# A nanobody against a bacterial DUF3303 domain-containing protein

Target sequence: MGLVVAPVLKGMEEEWKNWILKMKGEKKKDWDELNKRYSLTRHDVWAVETPNGLMAVVLHEGPGAESFMHDVAVSDHPIDILMKENIEKCHGMDMNAPPSGPMPEKLI

Starting nanobody, numbered sequentially along the chain: EVQLVESGGGLVQAGGSLGLSCSASGLIFSLVLMGWYRQAPGKQREFVARILRSGRAYYADTVKGRFTISRDNAKNTVYLQMNSLKPEDTAVYYCSSQDENYIEYWGQGTLVTVSS

Modelled complex:
Amino acid sequence: MGLVVAPVLKGMEEEWKNWILKMKGEKKKDWDELNKRYSLTRHDVWAVETPNGLMAVVLHEGPGAESFMHDVAVSDHPIDILMKENIEKCHGMDMNAPPSGPMPEKLI
Amino acid sequence: EVQLVESGGGLVQAGGSLGLSCSASGLIFSLVLMGWYRQAPGKQREFVARILRSGRAYYADTVKGRFTISRDNAKNTVYLQMNSLKPEDTAVYYCSSQDENYIEYWGQGTLVTVSS
């Protein structure tokens, strides 16, 4: 299981939400194929509005969940590239650089 | 104390070019992302461009192909080259930074006026 908690950068809220809407609609097939390719049984995206801004909460479950963020970062698949670009643009994460923030700790 | 100081704003004719710079102090420049936002009168502040620690750059659709963001880590400076300027590019341009803990810092802004 993998949990990702990341702010949506100021000014990127609409673009981030539009990306999610595309994955629910016109790119739904690509989304489902991505989940199959990485053996994800659950790939949930939540939006949490806070006083300090919009937060994304993403849950990965399945046999591929623990390695998913690494595997997608090195992928050449067209939809994976689009996902990586969205993450970098809207969250400021360097997908090809060492992690720089704390990771959520699972307590139970 | 973190300080971001923009410079290079001014008046330019439509079709012209202008270069902005932003000097950063009080932070470890190589560890932050840098960006440019703008705010036109009566409008909300909007994203213009971002450059990651890796040097990868991202742009708002309205400026792609016309604006270029770059960084010089040795000078603790981020730049915005603006070409093919349009009257709708008129705004106060703000330099921004975000550190590893998602703390955002902002400059005071520099005015760019594009005349028709």

All structures and outcomes described here come from computational prediction rather than measurement.

## Gln98Arg

Binder Gln98, in CDR3, rests against target Leu9. For Gln98Arg, the model expects binding to fall. No dependable pose emerges, so contacts cannot explain the loss. The starting design remains the reference.

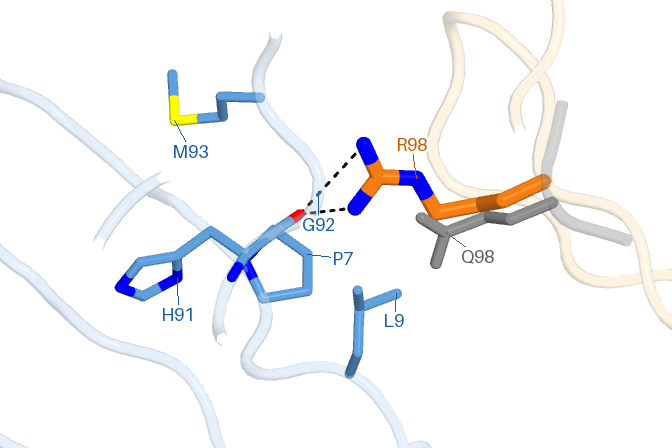
Gln98Arg near target Leu9, His91 and Gly92, with the old side chain gray, the new one orange and target residues blue. In every panel, a dashed line is a polar contact in that particular model; the text goes by what most predictions agree on, which may be fewer bonds.

## Gln98Arg + Asn101Tyr + Tyr102Trp

The same substitution is joined by two more in CDR3, where Asn101 has no steady contact and Tyr102 lies against target Pro7. The binder is now predicted to bind more readily, and this design becomes the reference.

Arg98 keeps the Leu9 contact and hydrogen-bonds to the backbone of target His91. Tyr101 grazes target Pro102, while Trp102 spreads across target Val5, Pro7, Met55 and Pro102. The broad indole plausibly suits this nonpolar patch and may steady the loop enough to accommodate Arg98, although no design isolates its contribution.

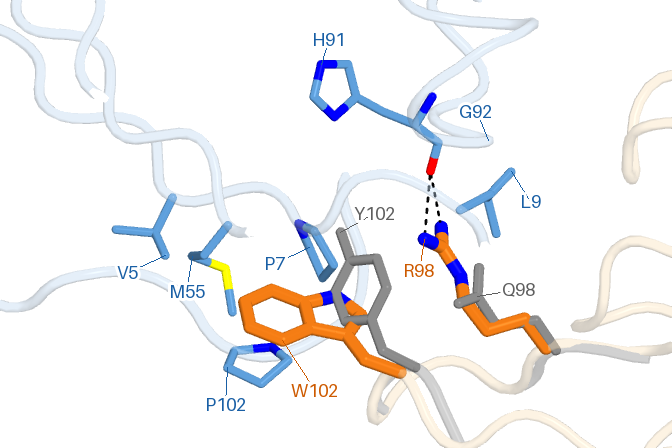
Tyr102Trp and Gln98Arg with target Val5, Pro7, Leu9, Met55, His91 and Pro102.

## Arg98Trp + Glu104Arg

Binder Arg98 engages target Leu9 and His91, and Glu104 lies along target Lys10, hydrogen-bonding to its backbone. In this mutant, predicted binding is greatly diminished, and the pose is uncertain. Tryptophan may be unable to reproduce arginine's hydrogen bond, and Arg104 would put a positive charge beside a lysine. Either could be responsible.

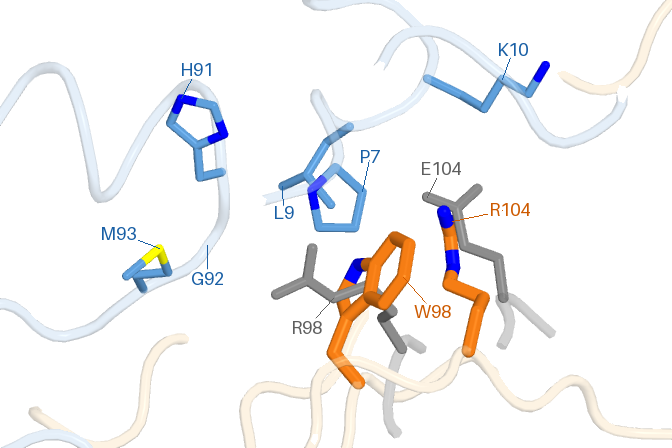
Arg98Trp and Glu104Arg near target Leu9, Lys10 and His91.

## Leu52Asn

In CDR2, Leu52 sits against target Glu88, Gly92 and Asp94. For Leu52Asn, the model expects binding to fall, and it offers no reliable placement. Despite the acidic neighbors, this site may favor a nonpolar side chain that covers the exposed backbone at Gly92.

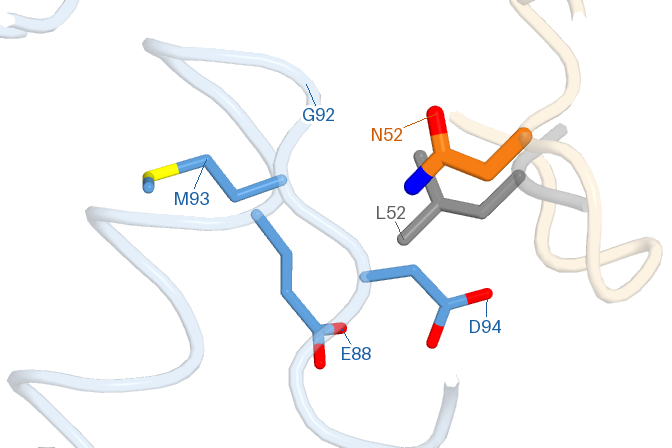
Leu52Asn beside target Glu88, Gly92 and Asp94.

## Leu52Tyr

Tyrosine now replaces the leucine that touches target Glu88, Gly92 and Asp94. The binder is predicted to bind far less readily, with no settled pose. A rigid ring with a hydroxyl may be too long for the space leucine fills.

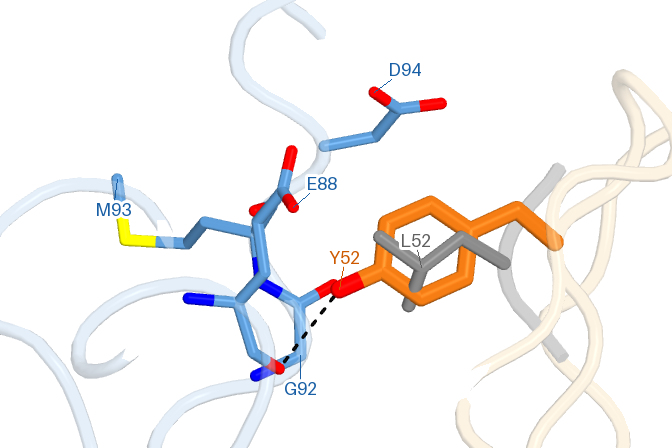
Leu52Tyr beside target Glu88, Gly92 and Asp94.

## Arg56Ala + Tyr58Arg

Both CDR2 residues face a target helix. Arg56 forms a salt bridge with its Glu88, while Tyr58 lies across Glu85, Glu88 and Lys89 and hydrogen-bonds to Glu88. Predicted binding of the double mutant is sharply diminished, and its placement is unresolved. Moving the positive charge to position 58 apparently cannot make up for losing both the original salt bridge and the ring.

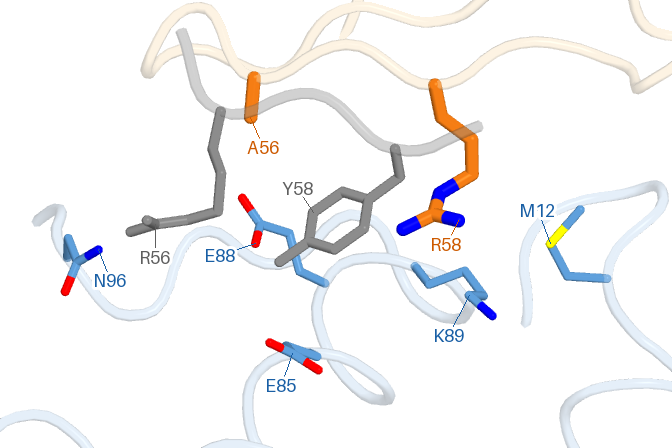
Arg56Ala and Tyr58Arg near target Glu85, Glu88 and Lys89.

## Trp102Lys + Glu104Asn

Binder Trp102 covers target Val5, Pro7, Met55 and Pro102, and Glu104 contacts target Lys10. For this pair, the model expects binding to fall steeply and finds no convincing pose. Lysine would cover a nonpolar patch poorly, and asparagine removes a charge complementary to Lys10, but the two effects cannot be separated.

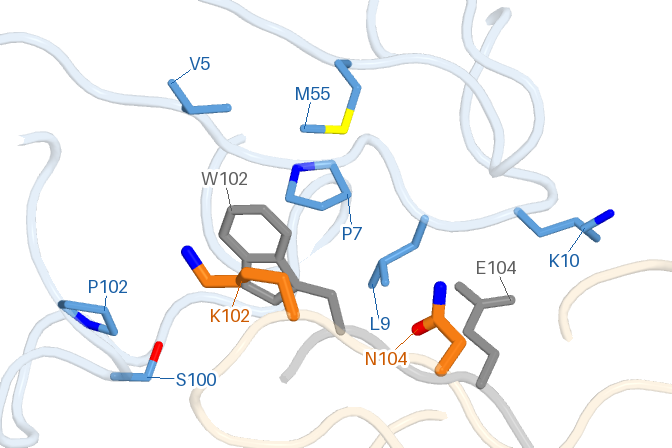
Trp102Lys and Glu104Asn with target Val5, Pro7, Lys10, Met55 and Pro102.

## Arg53Glu + Tyr58Ser + Trp102Gln

Binder Arg53 hydrogen-bonds to target Ser100, Tyr58 lies on the helix around Glu88, and Trp102 covers the patch around Pro7. With all three replaced, the binder is expected to bind much less readily and cannot be placed with confidence. Losing two aromatic surfaces is a likely cost, and the charge reversal at position 53 may add to it.

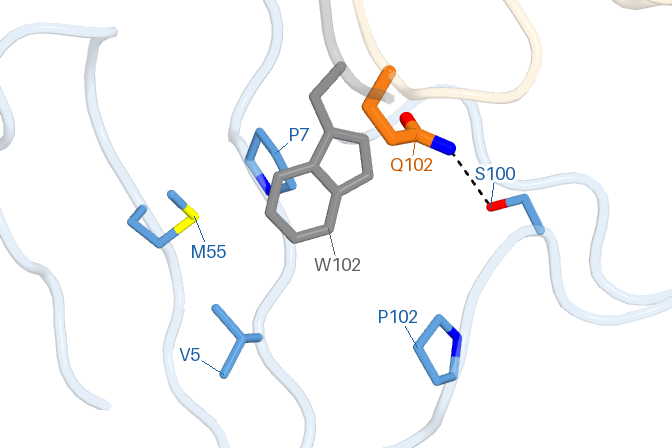
Trp102Gln with target Val5, Pro7, Met55 and Pro102.

## Ser54Tyr + Glu100Ser + Glu104Arg

Ser54, in CDR2, hydrogen-bonds to target Asp94 through both backbone and side chain. Binder Glu100 only brushes target Ser100, Gly101 and Pro102, and Glu104 meets target Lys10. The mutant's predicted binding is greatly diminished, with no trustworthy pose. Crowding near Asp94 and repulsion from Lys10 are both possible causes.

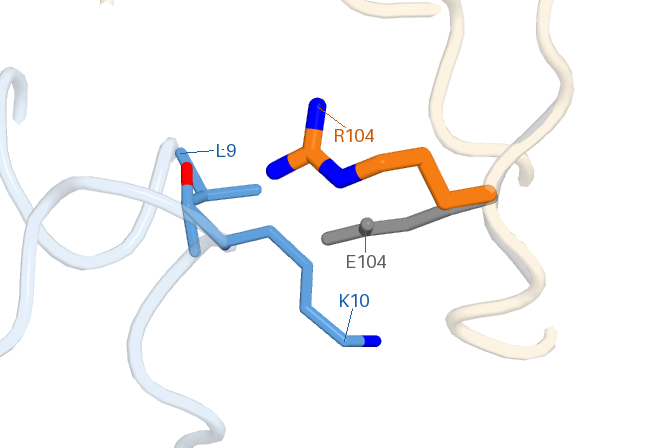
Glu104Arg near target Leu9 and Lys10, with the variant overlaid on the reference pose.

## Tyr58Gln

Binder Tyr58 spans target Glu85, Glu88 and Lys89 and hydrogen-bonds to Glu88. For Tyr58Gln, the model expects binding to fall sharply, leaving the pose in doubt. This single substitution shows that the tyrosine matters in its own right. Glutamine can also form hydrogen bonds, so the missing feature is probably the ring's reach and its flat face against these long side chains.

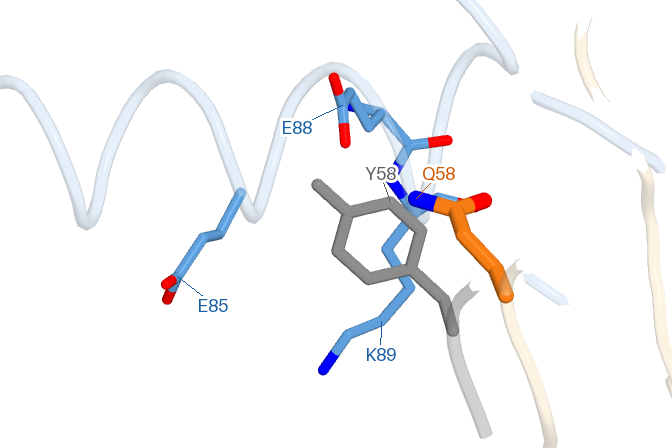
Tyr58Gln beside target Glu85, Glu88 and Lys89.

## Ser54Thr + Glu104Arg

Binder Ser54 bonds to target Asp94, and Glu104 to the backbone of target Lys10. With these substitutions, the binder is predicted to bind far less readily, and no firm pose results. Threonine retains a hydroxyl, so suspicion falls on Glu104Arg, common to three large predicted losses. It never appears alone, however, and threonine's branch could also strain the loop.

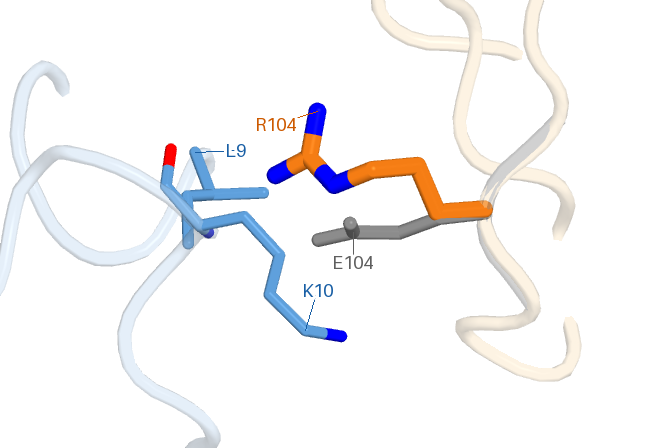
Glu104Arg near target Leu9 and Lys10, shown by superposing the variant on the reference pose.

## Ile28Thr + Ser54Gly

Ile28, in CDR1, has no steady target contact, while Ser54 hydrogen-bonds to target Asp94 through side chain and backbone. In this mutant, predicted binding is enhanced, and the design becomes the reference.

Thr28 also makes no steady contact, and Gly54 keeps only the backbone bond. Binder Leu33 gains contact with target Leu9, and Arg53 with Asp94. Glycine may let CDR2 settle closer, though an indirect effect of Thr28 cannot be excluded.

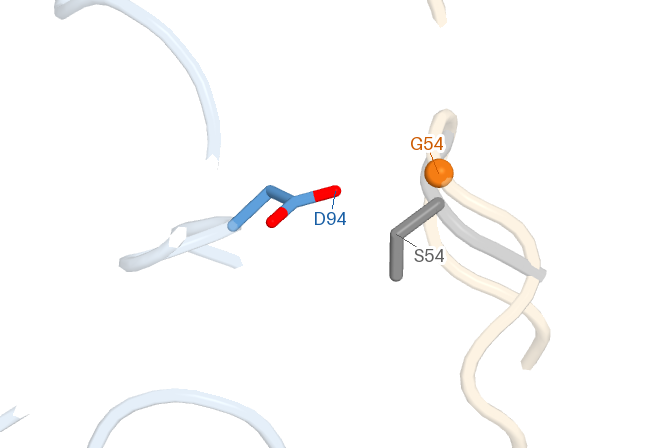
Ser54Gly beside target Asp94.

## Leu52Phe

Binder Leu52 still contacts target Glu88, Gly92 and Asp94. For Leu52Phe, the model expects binding to fall.

The ring keeps those contacts and reaches target Met93. Binder Arg98 gains a hydrogen bond to the Gly92 backbone, and Glu104 touches target Leu9. However, Arg53 loses its hold on target Asp94 and Ser100, and Gly54 loses its bond to Asp94. The larger side chain seems to lever the tip of CDR2 away, costing more than it adds.

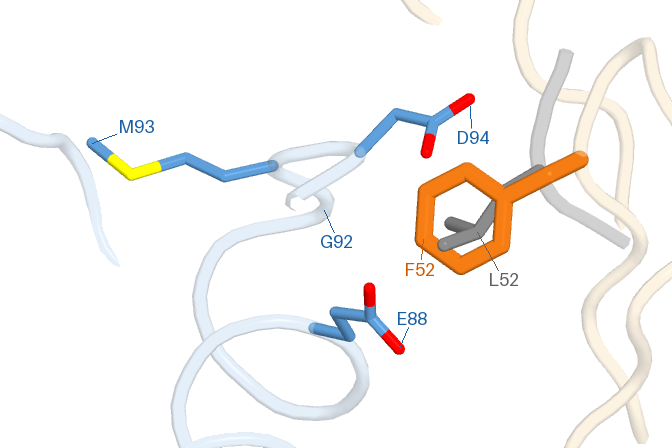
Leu52Phe with target Glu88, Gly92, Met93 and Asp94.

## Leu52Asn

Asparagine again replaces the leucine on target Glu88, Gly92 and Asp94, this time alongside Thr28 and Gly54. The binder is predicted to bind much less readily, and its position is indeterminate. Taken with the aromatic variants, this suggests that the site needs both leucine's nonpolar character and its moderate size.

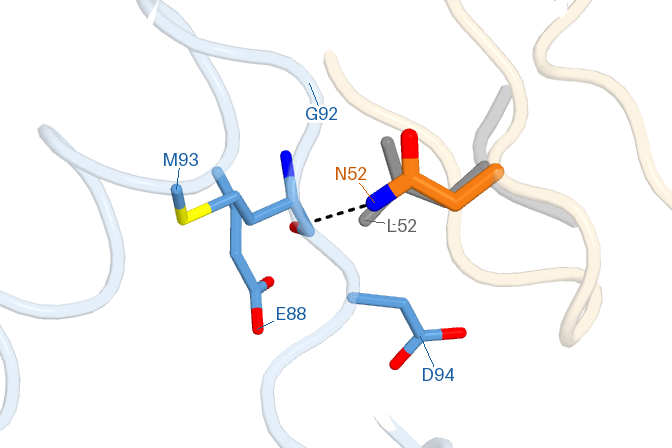
Leu52Asn near target Glu88, Gly92 and Asp94.

## Leu33Met + Arg56Ser + Arg98Lys

Leu33, in CDR1, touches target Leu9 and Gly92. Binder Arg56 now forms salt bridges with target Glu88 and Asp94 and contacts Asn96, though it lies near the like-charged Lys84. Binder Arg98 meets target Leu9 and the His91 backbone. Predicted binding of the triple mutant is diminished.

Met33 and Lys98 keep only their Leu9 contacts, and Ser56 scarcely reaches Glu88. Each substitution gives something up, so the loss may be shared.

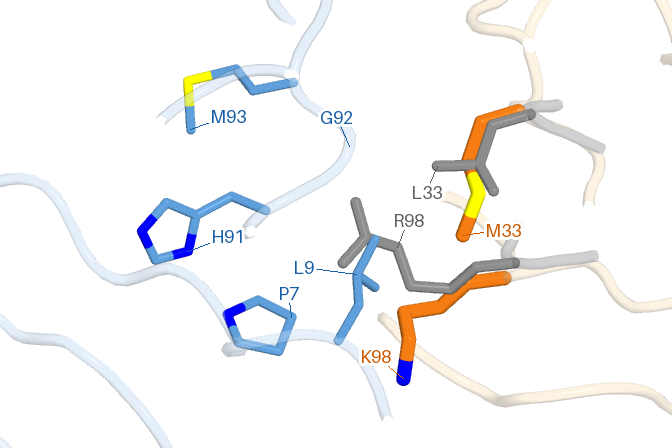
Arg98Lys and Leu33Met with target Leu9, His91 and Gly92.

## Arg56Gln + Tyr58Gln

Binder Arg56 bridges target Glu88 and Asp94, while Tyr58 covers target Glu85, Glu88 and Lys89. For this pair, the model expects binding to fall steeply and settles on no clear pose. Neutral amides probably replace neither the charge nor the ring. Tyr58Gln alone already brings a large predicted loss, so the cost of Arg56Gln is unknown.

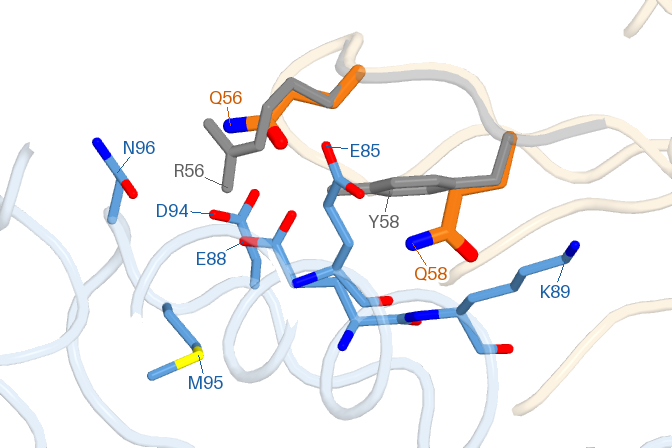
Arg56Gln and Tyr58Gln near target Glu85, Glu88, Lys89 and Asp94, with the variant overlaid on the reference pose.

## Arg50Thr

Arg50, in CDR2, touches target Leu9 and hydrogen-bonds to the backbone of target Lys89. With Arg50Thr, the binder is predicted to bind far more readily, and this design becomes the reference.

Thr50 only skims Leu9, and the one other addition is a like-charge approach of binder Lys64 to Lys89, so the contacts do not explain the gain. Confining a long, charged side chain between Leu9 and Lys89 may have cost more than its hydrogen bond repaid.

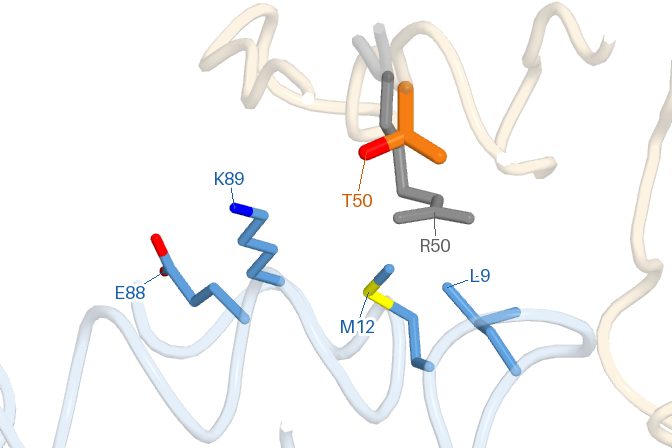
Arg50Thr with target Leu9, Met12, Glu88 and Lys89.

## The resulting design

The best design carries Ile28Thr + Arg50Thr + Ser54Gly + Gln98Arg + Asn101Tyr + Tyr102Trp. It is predicted to bind far better than the starting nanobody, with a confidently modelled interface.

Final sequence: EVQLVESGGGLVQAGGSLGLSCSASGLTFSLVLMGWYRQAPGKQREFVATILRGGRAYYADTVKGRFTISRDNAKNTVYLQMNSLKPEDTAVYYCSSRDEYWIEYWGQGTLVTVSS

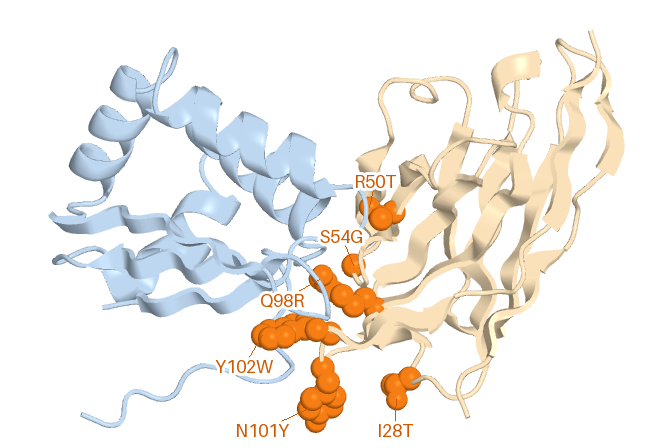
The whole final complex, with the target pale blue, the binder pale orange and side chains that differ from the start as orange spheres.

## What this target wants from a binder

Around target Glu88 and Asp94, the predictions favor tyrosine at binder position 58 and a compact, nonpolar leucine at 52, both supported by single substitutions. They also favor threonine over arginine at 50, despite the lost hydrogen bond.

Other preferences rest on combined substitutions and are less certain. Arg56 pairs with the two acidic residues, while Gly54 and Arg53 hold Asp94 and Ser100. Trp102 covers the target's nonpolar Val5, Pro7, Met55 and Pro102. Arg98 reaches the His91 backbone but is favored only in the company of Tyr101 and Trp102. Glu104 complements target Lys10, forming a salt bridge in the final model. Framework Tyr37, on target Lys10, and Phe47, on Met12 and Lys89, also contribute contacts but are never varied.

The predictions argue against rings or asparagine at 52, nonaromatic polar replacements at 58 or 102, and removing the charge at 56 or 104. They favor side chains that fit without displacing their neighbors, even where that means fewer contacts.